Side-chain recognition of a biotin carboxyl carrier protein by a minibinder

A strand methionine stood out in the binding site on the target, the biotin carboxyl carrier protein of a bacterial acetyl-CoA carboxylase. It offered an 86-residue minibinder both a nonpolar side chain to enclose and a backbone to pair with. All structures and effects on binding described here were computed, and none was tested by experiment.

Target sequence: MNEKYIQKLIRIVEESDIESLEVSSWGRKIRIIRRGSDTSDGHESEPVVMHHVTPSPVTVPPPTPAQTPPENAPNANPEVEDIGNLVPLKAPMVGTFYVAPAPDADPYVTPNQKIHVGQVVCIVEAMKLMNEIESEVNGRIAKILVQNAEPVEFGQTMFLIEPD

Starting binder sequence: PPSIYIPERDLERMAREFARVLGRLIRLFEEVGMDPRAVRRLRRFLNRVRNNPHMREFLMRFIQENYGEVAVQAGNIVVRIRLRIQ

Here is the predicted structure of the unmutated complex.
Amino acid sequence: MNEKYIQKLIRIVEESDIESLEVSSWGRKIRIIRRGSDTSDGHESEPVVMHHVTPSPVTVPPPTPAQTPPENAPNANPEVEDIGNLVPLKAPMVGTFYVAPAPDADPYVTPNQKIHVGQVVCIVEAMKLMNEIESEVNGRIAKILVQNAEPVEFGQTMFLIEPD
Amino acid sequence: PPSIYIPERDLERMAREFARVLGRLIRLFEEVGMDPRAVRRLRRFLNRVRNNPHMREFLMRFIQENYGEVAVQAGNIVVRIRLRIQ
């Protein structure tokens, strides 16, 4: 299986107009790099394969948040009573929060909107990496705690959801 | 600061190639039995890239900002593709 899988990855690179492909899963990484534009070393028709086994996803440590507390309780003291049933949806990685795929596009979700398990609620993007975030519960968006294009860190609450 | 500007026609071709490669990868991931929840998230992402013009614009901007290199994470799977800049 591993040899057959790697051969199929190599074929995808060979049949595509890409320079490299890297697939990571469960701390195993396979990187296939297309050789240069010419065959300077004779029979170099195959992409170069490099095996590197690292514990992914520990490549990016979470930074300490440098943020002022949001005004998540404008009525001050009785916030516990108002949010006791709410389920937080947390950022799975450090990155930039986007509530919509474009500035002029409709947001994925808005406050008070009903949502379902598997429904996309935002994108978190870091450098060259994007991740669409899906709800893990059925419910309703009670509050959106992060503004579009703001940074988030691992484990930071982005939404409060009132579960069904 | 980026020193390379990629024309929009090239960005469109690169975004289509990214989607094509990801589609092939998803079929392979299904065949070898990779984490089905993660694979399903990749498939949903690919469908949005193919069917949502705003998502394609996001991808094209992302390609431009990262000089043709794009990674997508879904659960424990990360796919990273460096597209050819012609």

Helices 2 and 3 of the binder surrounded this methionine, Met130, while strand 1 paired with the target backbone at Lys128 and Met130. Binder helix 1 lay against the target helix bearing Tyr5 and Ile12, and strand 2 ran along target residues Glu19 to Ser24. Each variant was made from the parent, the best design so far, and its mutations were kept only if it ranked higher.

1. Following mutation of binder glutamine 73 to lysine and asparagine 76 to serine, predicted affinity was about that of the parent. Lys73 kept the backbone hydrogen bond to target Met130, which requires no particular side chain. Ser76 stayed against target Trp26 but lost the hydrogen bond to Ser25. Bonds from binder Glu69 and Ala71 to target Lys128 also disappeared, without evident net cost.

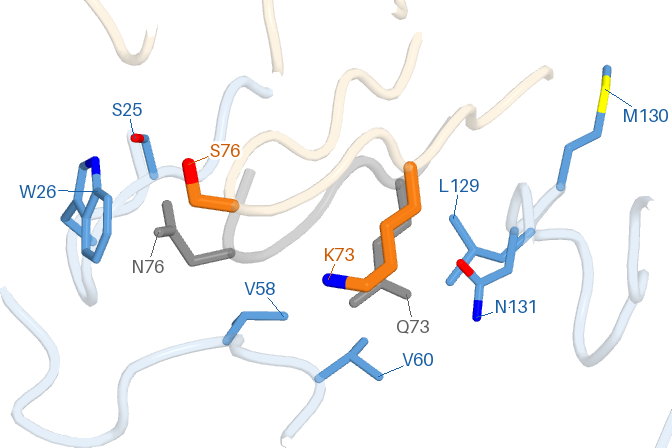
Glutamine 73 to lysine and asparagine 76 to serine, with old side chains in gray, new ones in orange and target residues, including Ser25, Trp26 and Asn131, in blue. Only one of the repeated predictions is pictured each time, with dashes for its possible hydrogen bonds; some don't hold up in repeat predictions, and the text doesn't count them.

2. For the arginine 41 to lysine variant, binding was expected to be on par with the parent's. Lysine still rested on target Glu134 but lacked arginine's hydrogen bond to the Glu132 backbone. A positive charge beside this acidic strand may have been sufficient.

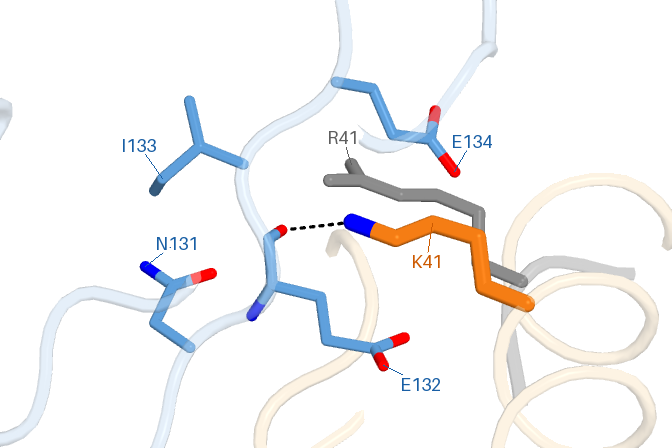
Arginine 41 to lysine, beside target Glu132 and Glu134.

3. Modeling of phenylalanine 62 to histidine placed it above the parent. Phenylalanine had lain against target Glu125, Lys128, Leu129 and Met130. Histidine preserved most of that packing and added hydrogen bonds to Glu125 and the Lys128 backbone, probably satisfying polar groups that a hydrocarbon ring could only cover. This variant became the parent.

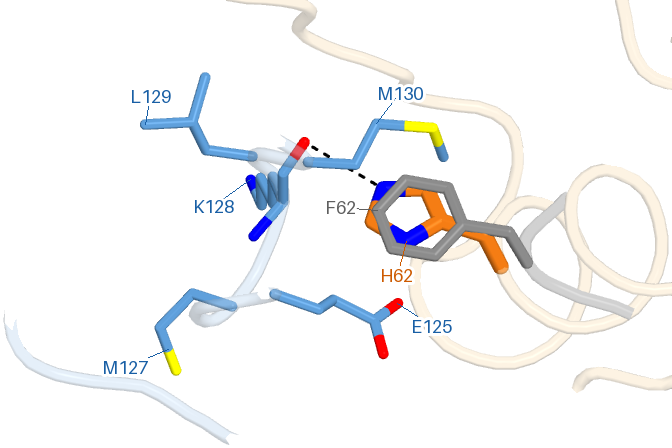
Phenylalanine 62 to histidine, among target Glu125, Lys128 and Met130.

4. With asparagine 66 mutated to lysine, the modeled complex seemed just as tightly bound. Asparagine had touched target Lys128 and hydrogen-bonded to the Met127 backbone, whereas lysine found no lasting partner. The asparagine's own contacts therefore appeared dispensable.

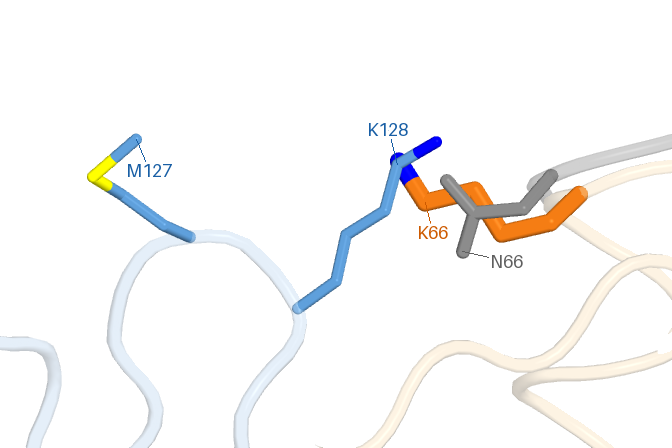
Asparagine 66 to lysine, near target Met127 and Lys128.

5. On mutation of phenylalanine 58 to methionine, predicted affinity decreased. Methionine still reached target Tyr98, Pro101 and Met130, but no longer Glu125. A flat, rigid ring often fits well against tyrosine and proline, and the narrower, flexible chain probably filled this space less well.

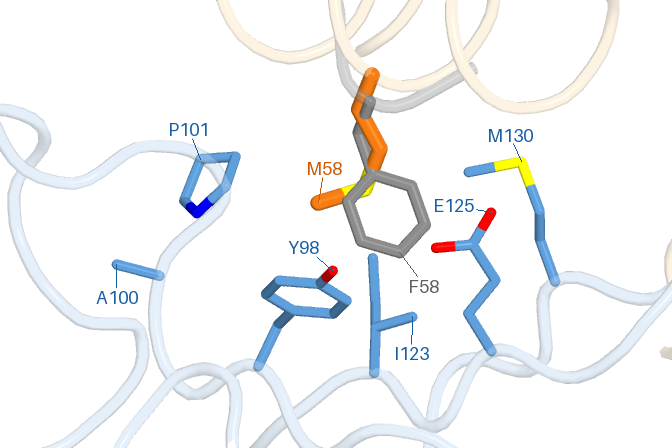
Phenylalanine 58 to methionine, with target Tyr98, Pro101, Glu125 and Met130.

6. The alanine 71 to glycine variant was expected to bind more strongly than the parent. Glycine gave up the methyl group's contact with target Leu129 but retained the backbone hydrogen bonds to Lys128 and Met130. Among other shifts, binder Arg80 now lay against Leu129, suggesting that removal of the methyl let neighboring groups settle around the leucine. Gly71 was carried forward.

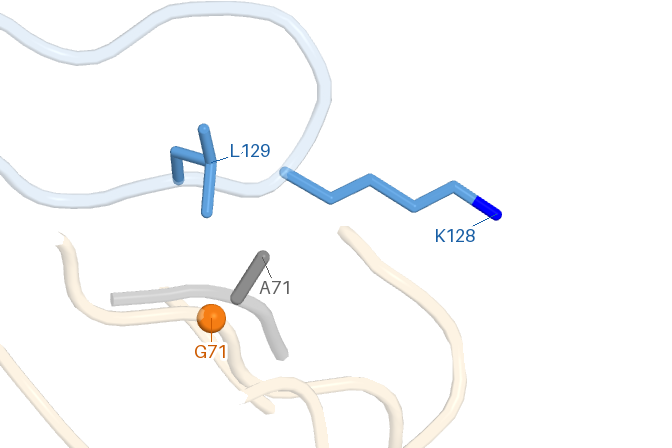
Alanine 71 to glycine, opposite target Lys128 and Leu129.

7. Modeling of glutamate 17 to tyrosine together with valine 70 to leucine placed the variant below the parent. Tyr17 kept the hydrogen bond to the backbone of target Asp17 and spread onto Ser16 and Ile18, while binder Arg13 lost its salt bridge to Asp17. Residue 70 only grazed the target in either form. The contacts did not reveal which mutation was responsible.

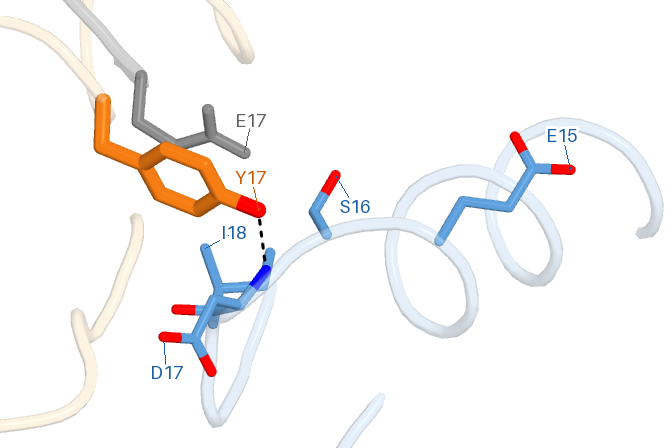
Glutamate 17 to tyrosine, beside target Ser16, Asp17 and Ile18.

8. With glycine 71 and isoleucine 81 both mutated to tyrosine, the modeled complex seemed far more loosely bound. Tyr71 kept its backbone bonds and added packing against target Lys128 and Leu129, but nearby binder Gln73 lost its backbone bond to Met130. Tyr81 retained isoleucine's contact with target Leu21 but not with Ile18. Bulky rings may have disturbed the fit of the strands, although neither mutation was examined alone.

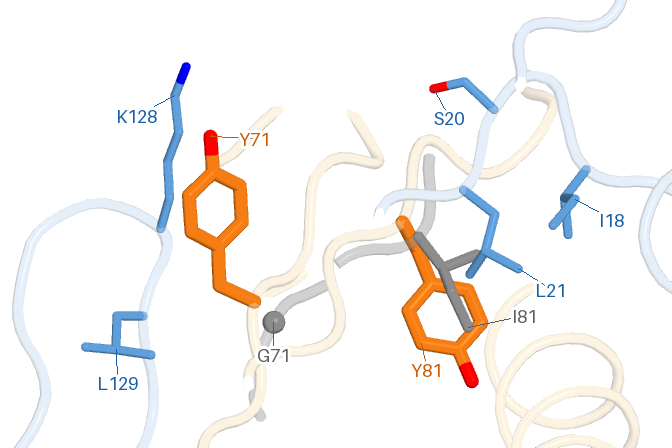
Glycine 71 to tyrosine and isoleucine 81 to tyrosine, with target Ile18, Leu21, Lys128 and Leu129.

9. Following mutation of leucine 59 to valine and valine 70 to alanine, predicted affinity increased. Val59 settled against target Met130, which leucine had only brushed, and binder Phe18 also came into contact with it. Ala70 remained marginal to the interface. The smaller side chains may together have let the binder close around the methionine, and both passed into the new parent.

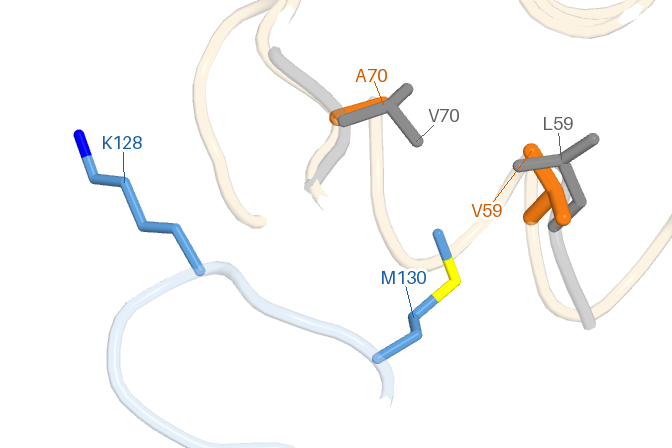
Leucine 59 to valine and valine 70 to alanine, near target Lys128 and Met130.

10. For the isoleucine 77 to methionine variant, binding was expected to match the parent's. Both side chains merely skirted target Ser24 and Ser25, so their shape probably mattered little. New hydrogen bonds elsewhere, to target Trp26 and Asp17, brought no clear advantage.

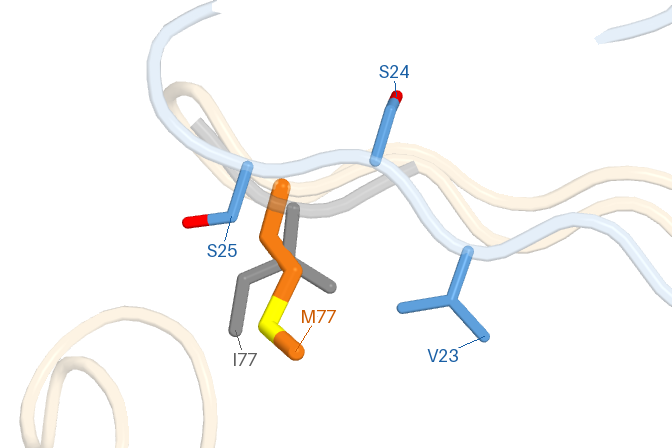
Isoleucine 77 to methionine, alongside target Val23, Ser24 and Ser25.

11. Modeling of leucine 83 to alanine with isoleucine 85 to valine placed the variant level with the parent. Residue 83 stayed at the fringe of target Asp17 to Glu19, and residue 85 lost its faint contact with Glu19. The larger side chains near the binder's end had apparently contributed little, although new contacts from neighboring Arg84 and Gln86 could have compensated.

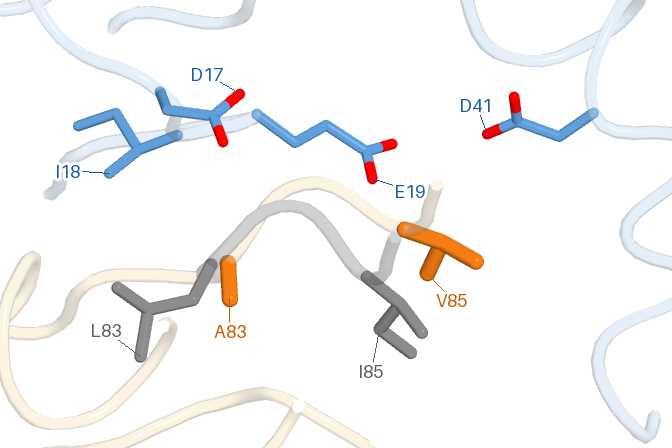
Leucine 83 to alanine and isoleucine 85 to valine, near target Asp17, Ile18 and Glu19.

12. With leucine 28 mutated to phenylalanine, the computed complex seemed as tightly bound as before. The ring occupied the same patch of target Tyr5, Lys8 and Leu9, while binder Leu25 lost contact with Ile12 and binder Phe29 with Tyr5. Any benefit of the larger surface may have been offset by poorer packing of its neighbors.

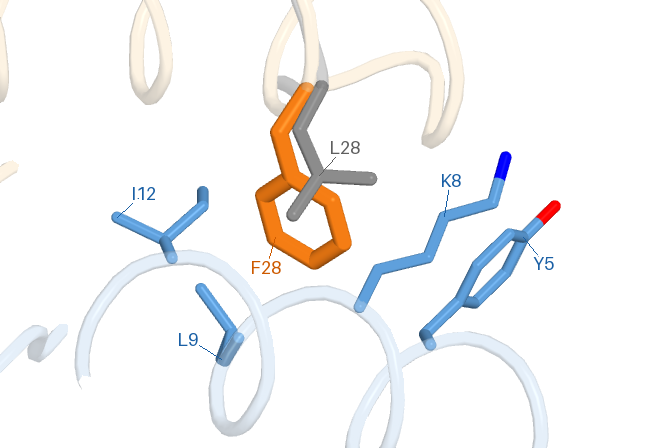
Leucine 28 to phenylalanine, against target Tyr5, Lys8, Leu9 and Ile12.

13. After mutation of glutamate 17 to alanine, predicted affinity was maintained. Alanine scarcely reached target Asp17 and could not replace glutamate's hydrogen bond to its backbone. That bond was probably worth little, as is common where water competes for the same groups.

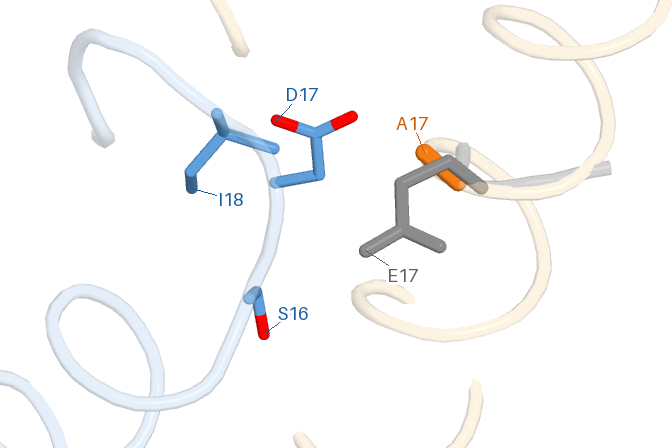
Glutamate 17 to alanine, beside target Ser16, Asp17 and Ile18.

14. The asparagine 76 to alanine variant was expected to bind about as well as the parent. Packing against target Trp26 dwindled to a glancing contact. As with the earlier serine, this binder loop appeared not to need the amide.

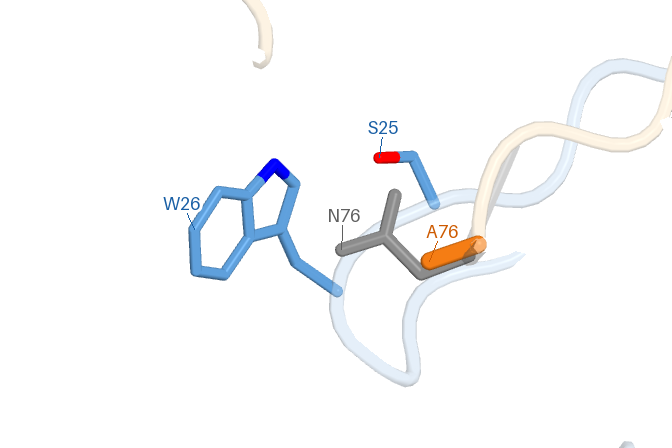
Asparagine 76 to alanine, next to target Ser25 and Trp26.

15. Modeling of valine 79 to phenylalanine ranked it alongside the parent. The ring reached target Leu21, which valine had hardly touched, but other binder residues lost contacts with target Ile18, Val120 and Leu129. The added bulk seemed to redistribute packing without improving it.

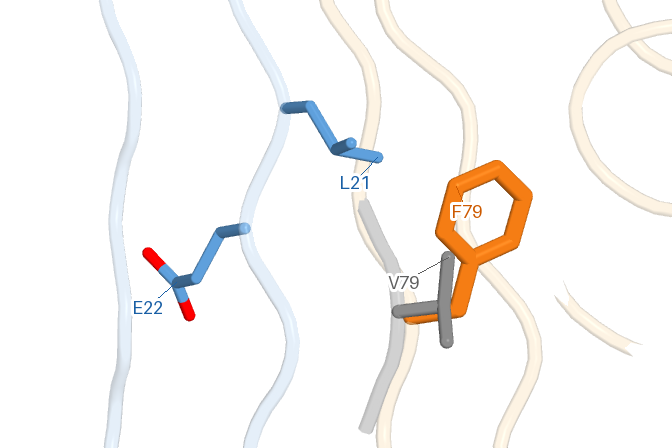
Valine 79 to phenylalanine, by target Leu21 and Glu22.

16. With arginine 20 mutated to tyrosine and histidine 62 to lysine, the modeled complex seemed equally tightly bound. Tyr20 exchanged hydrogen bonds to target Glu15 and Ser16 for packing on Ser16. Lys62 left target Lys128 and Met130 but formed a hydrogen bond to Tyr98 and a salt bridge to Glu125. This was consistent with a preference for a polar partner opposite Glu125, though the mutations could have masked each other.

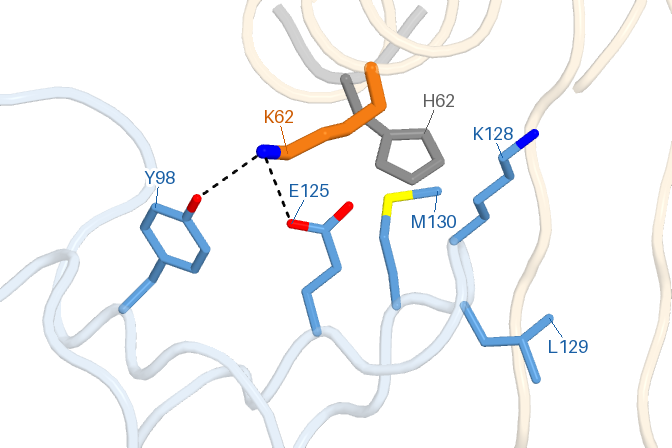
Histidine 62 to lysine, among target Tyr98, Glu125, Lys128 and Met130.

17. Following mutation of asparagine 66 to isoleucine, predicted affinity fell. Isoleucine still touched target Lys128, but that residue lost its hydrogen bonds to binder His62 and Gly71 and its salt bridge to Glu69. Since flexible lysine had been tolerated at position 66, the branched, nonpolar chain may have disturbed this polar cluster. The explanation remained tentative, because the first variant had absorbed similar losses at positions 69 and 71.

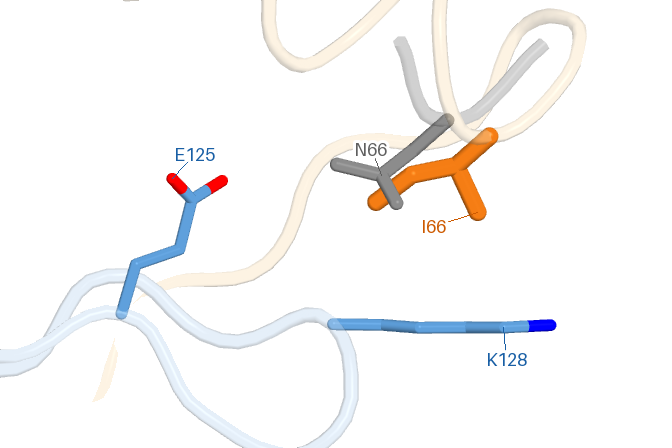
Asparagine 66 to isoleucine, near target Glu125 and Lys128.

18. For the glutamate 17 to aspartate variant, binding was expected to be comparable to the parent's. The shorter side chain lost the hydrogen bond to the backbone of target Asp17 and brought a like charge near that residue, which also lost its salt bridge to binder Arg13. Tolerance of these changes suggested that loss of the same bridge did not by itself explain the seventh variant.

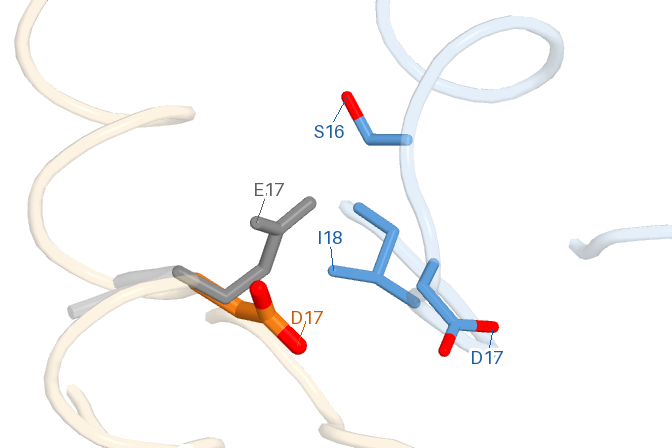
Binder glutamate 17 to aspartate, beside target Ser16, Asp17 and Ile18.

The best design was the ninth variant, which combined leucine 59 to valine, phenylalanine 62 to histidine, valine 70 to alanine and alanine 71 to glycine. It ranked far above the start in predicted binding, and its interface was modeled with confidence.

Final binder sequence: PPSIYIPERDLERMAREFARVLGRLIRLFEEVGMDPRAVRRLRRFLNRVRNNPHMREFVMRHIQENYGEAGVQAGNIVVRIRLRIQ

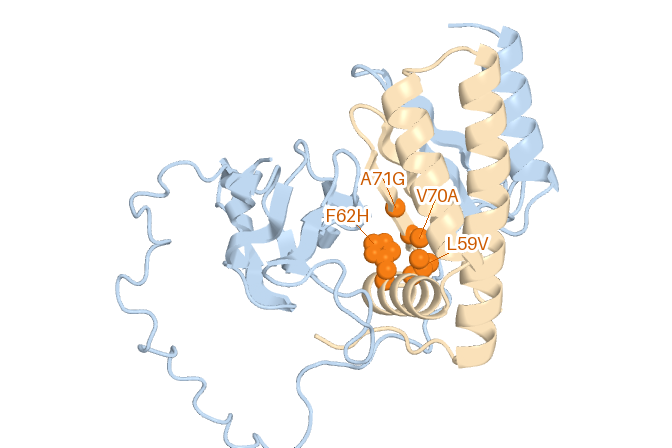
The whole final complex, with the target in pale blue, the binder in pale orange and side chains that differ from the start as orange spheres.

The predictions favored a close nonpolar enclosure for target Met130, supplied here by binder Phe18, Phe45, Phe58 and Val59. Position 58 did better with an aromatic ring than with methionine, and position 62 with a hydrogen-bond donor facing target Glu125. Small residues suited strand 1, namely glycine at 71 and, in combination with Val59, alanine at 70. Backbone pairing through binder positions 71, 73, 78, 80 and 82 and the nonpolar face of helix 1, where position 28 accepted leucine or phenylalanine, formed much of the remaining interface. Arginines on helix 2 met target Glu132 and Glu134.

The predictions disfavored isoleucine at binder position 66, the combination of Tyr17 and Leu70, and above all tyrosines at both 71 and 81. Peripheral positions 76, 77, 83 and 85 tolerated the substitutions tried, and added contacts alone were no guide to improvement. The favored binder fitted closely around the target's methionine, offered polar partners to its Glu125 and Lys128, and left the paired strands uncrowded.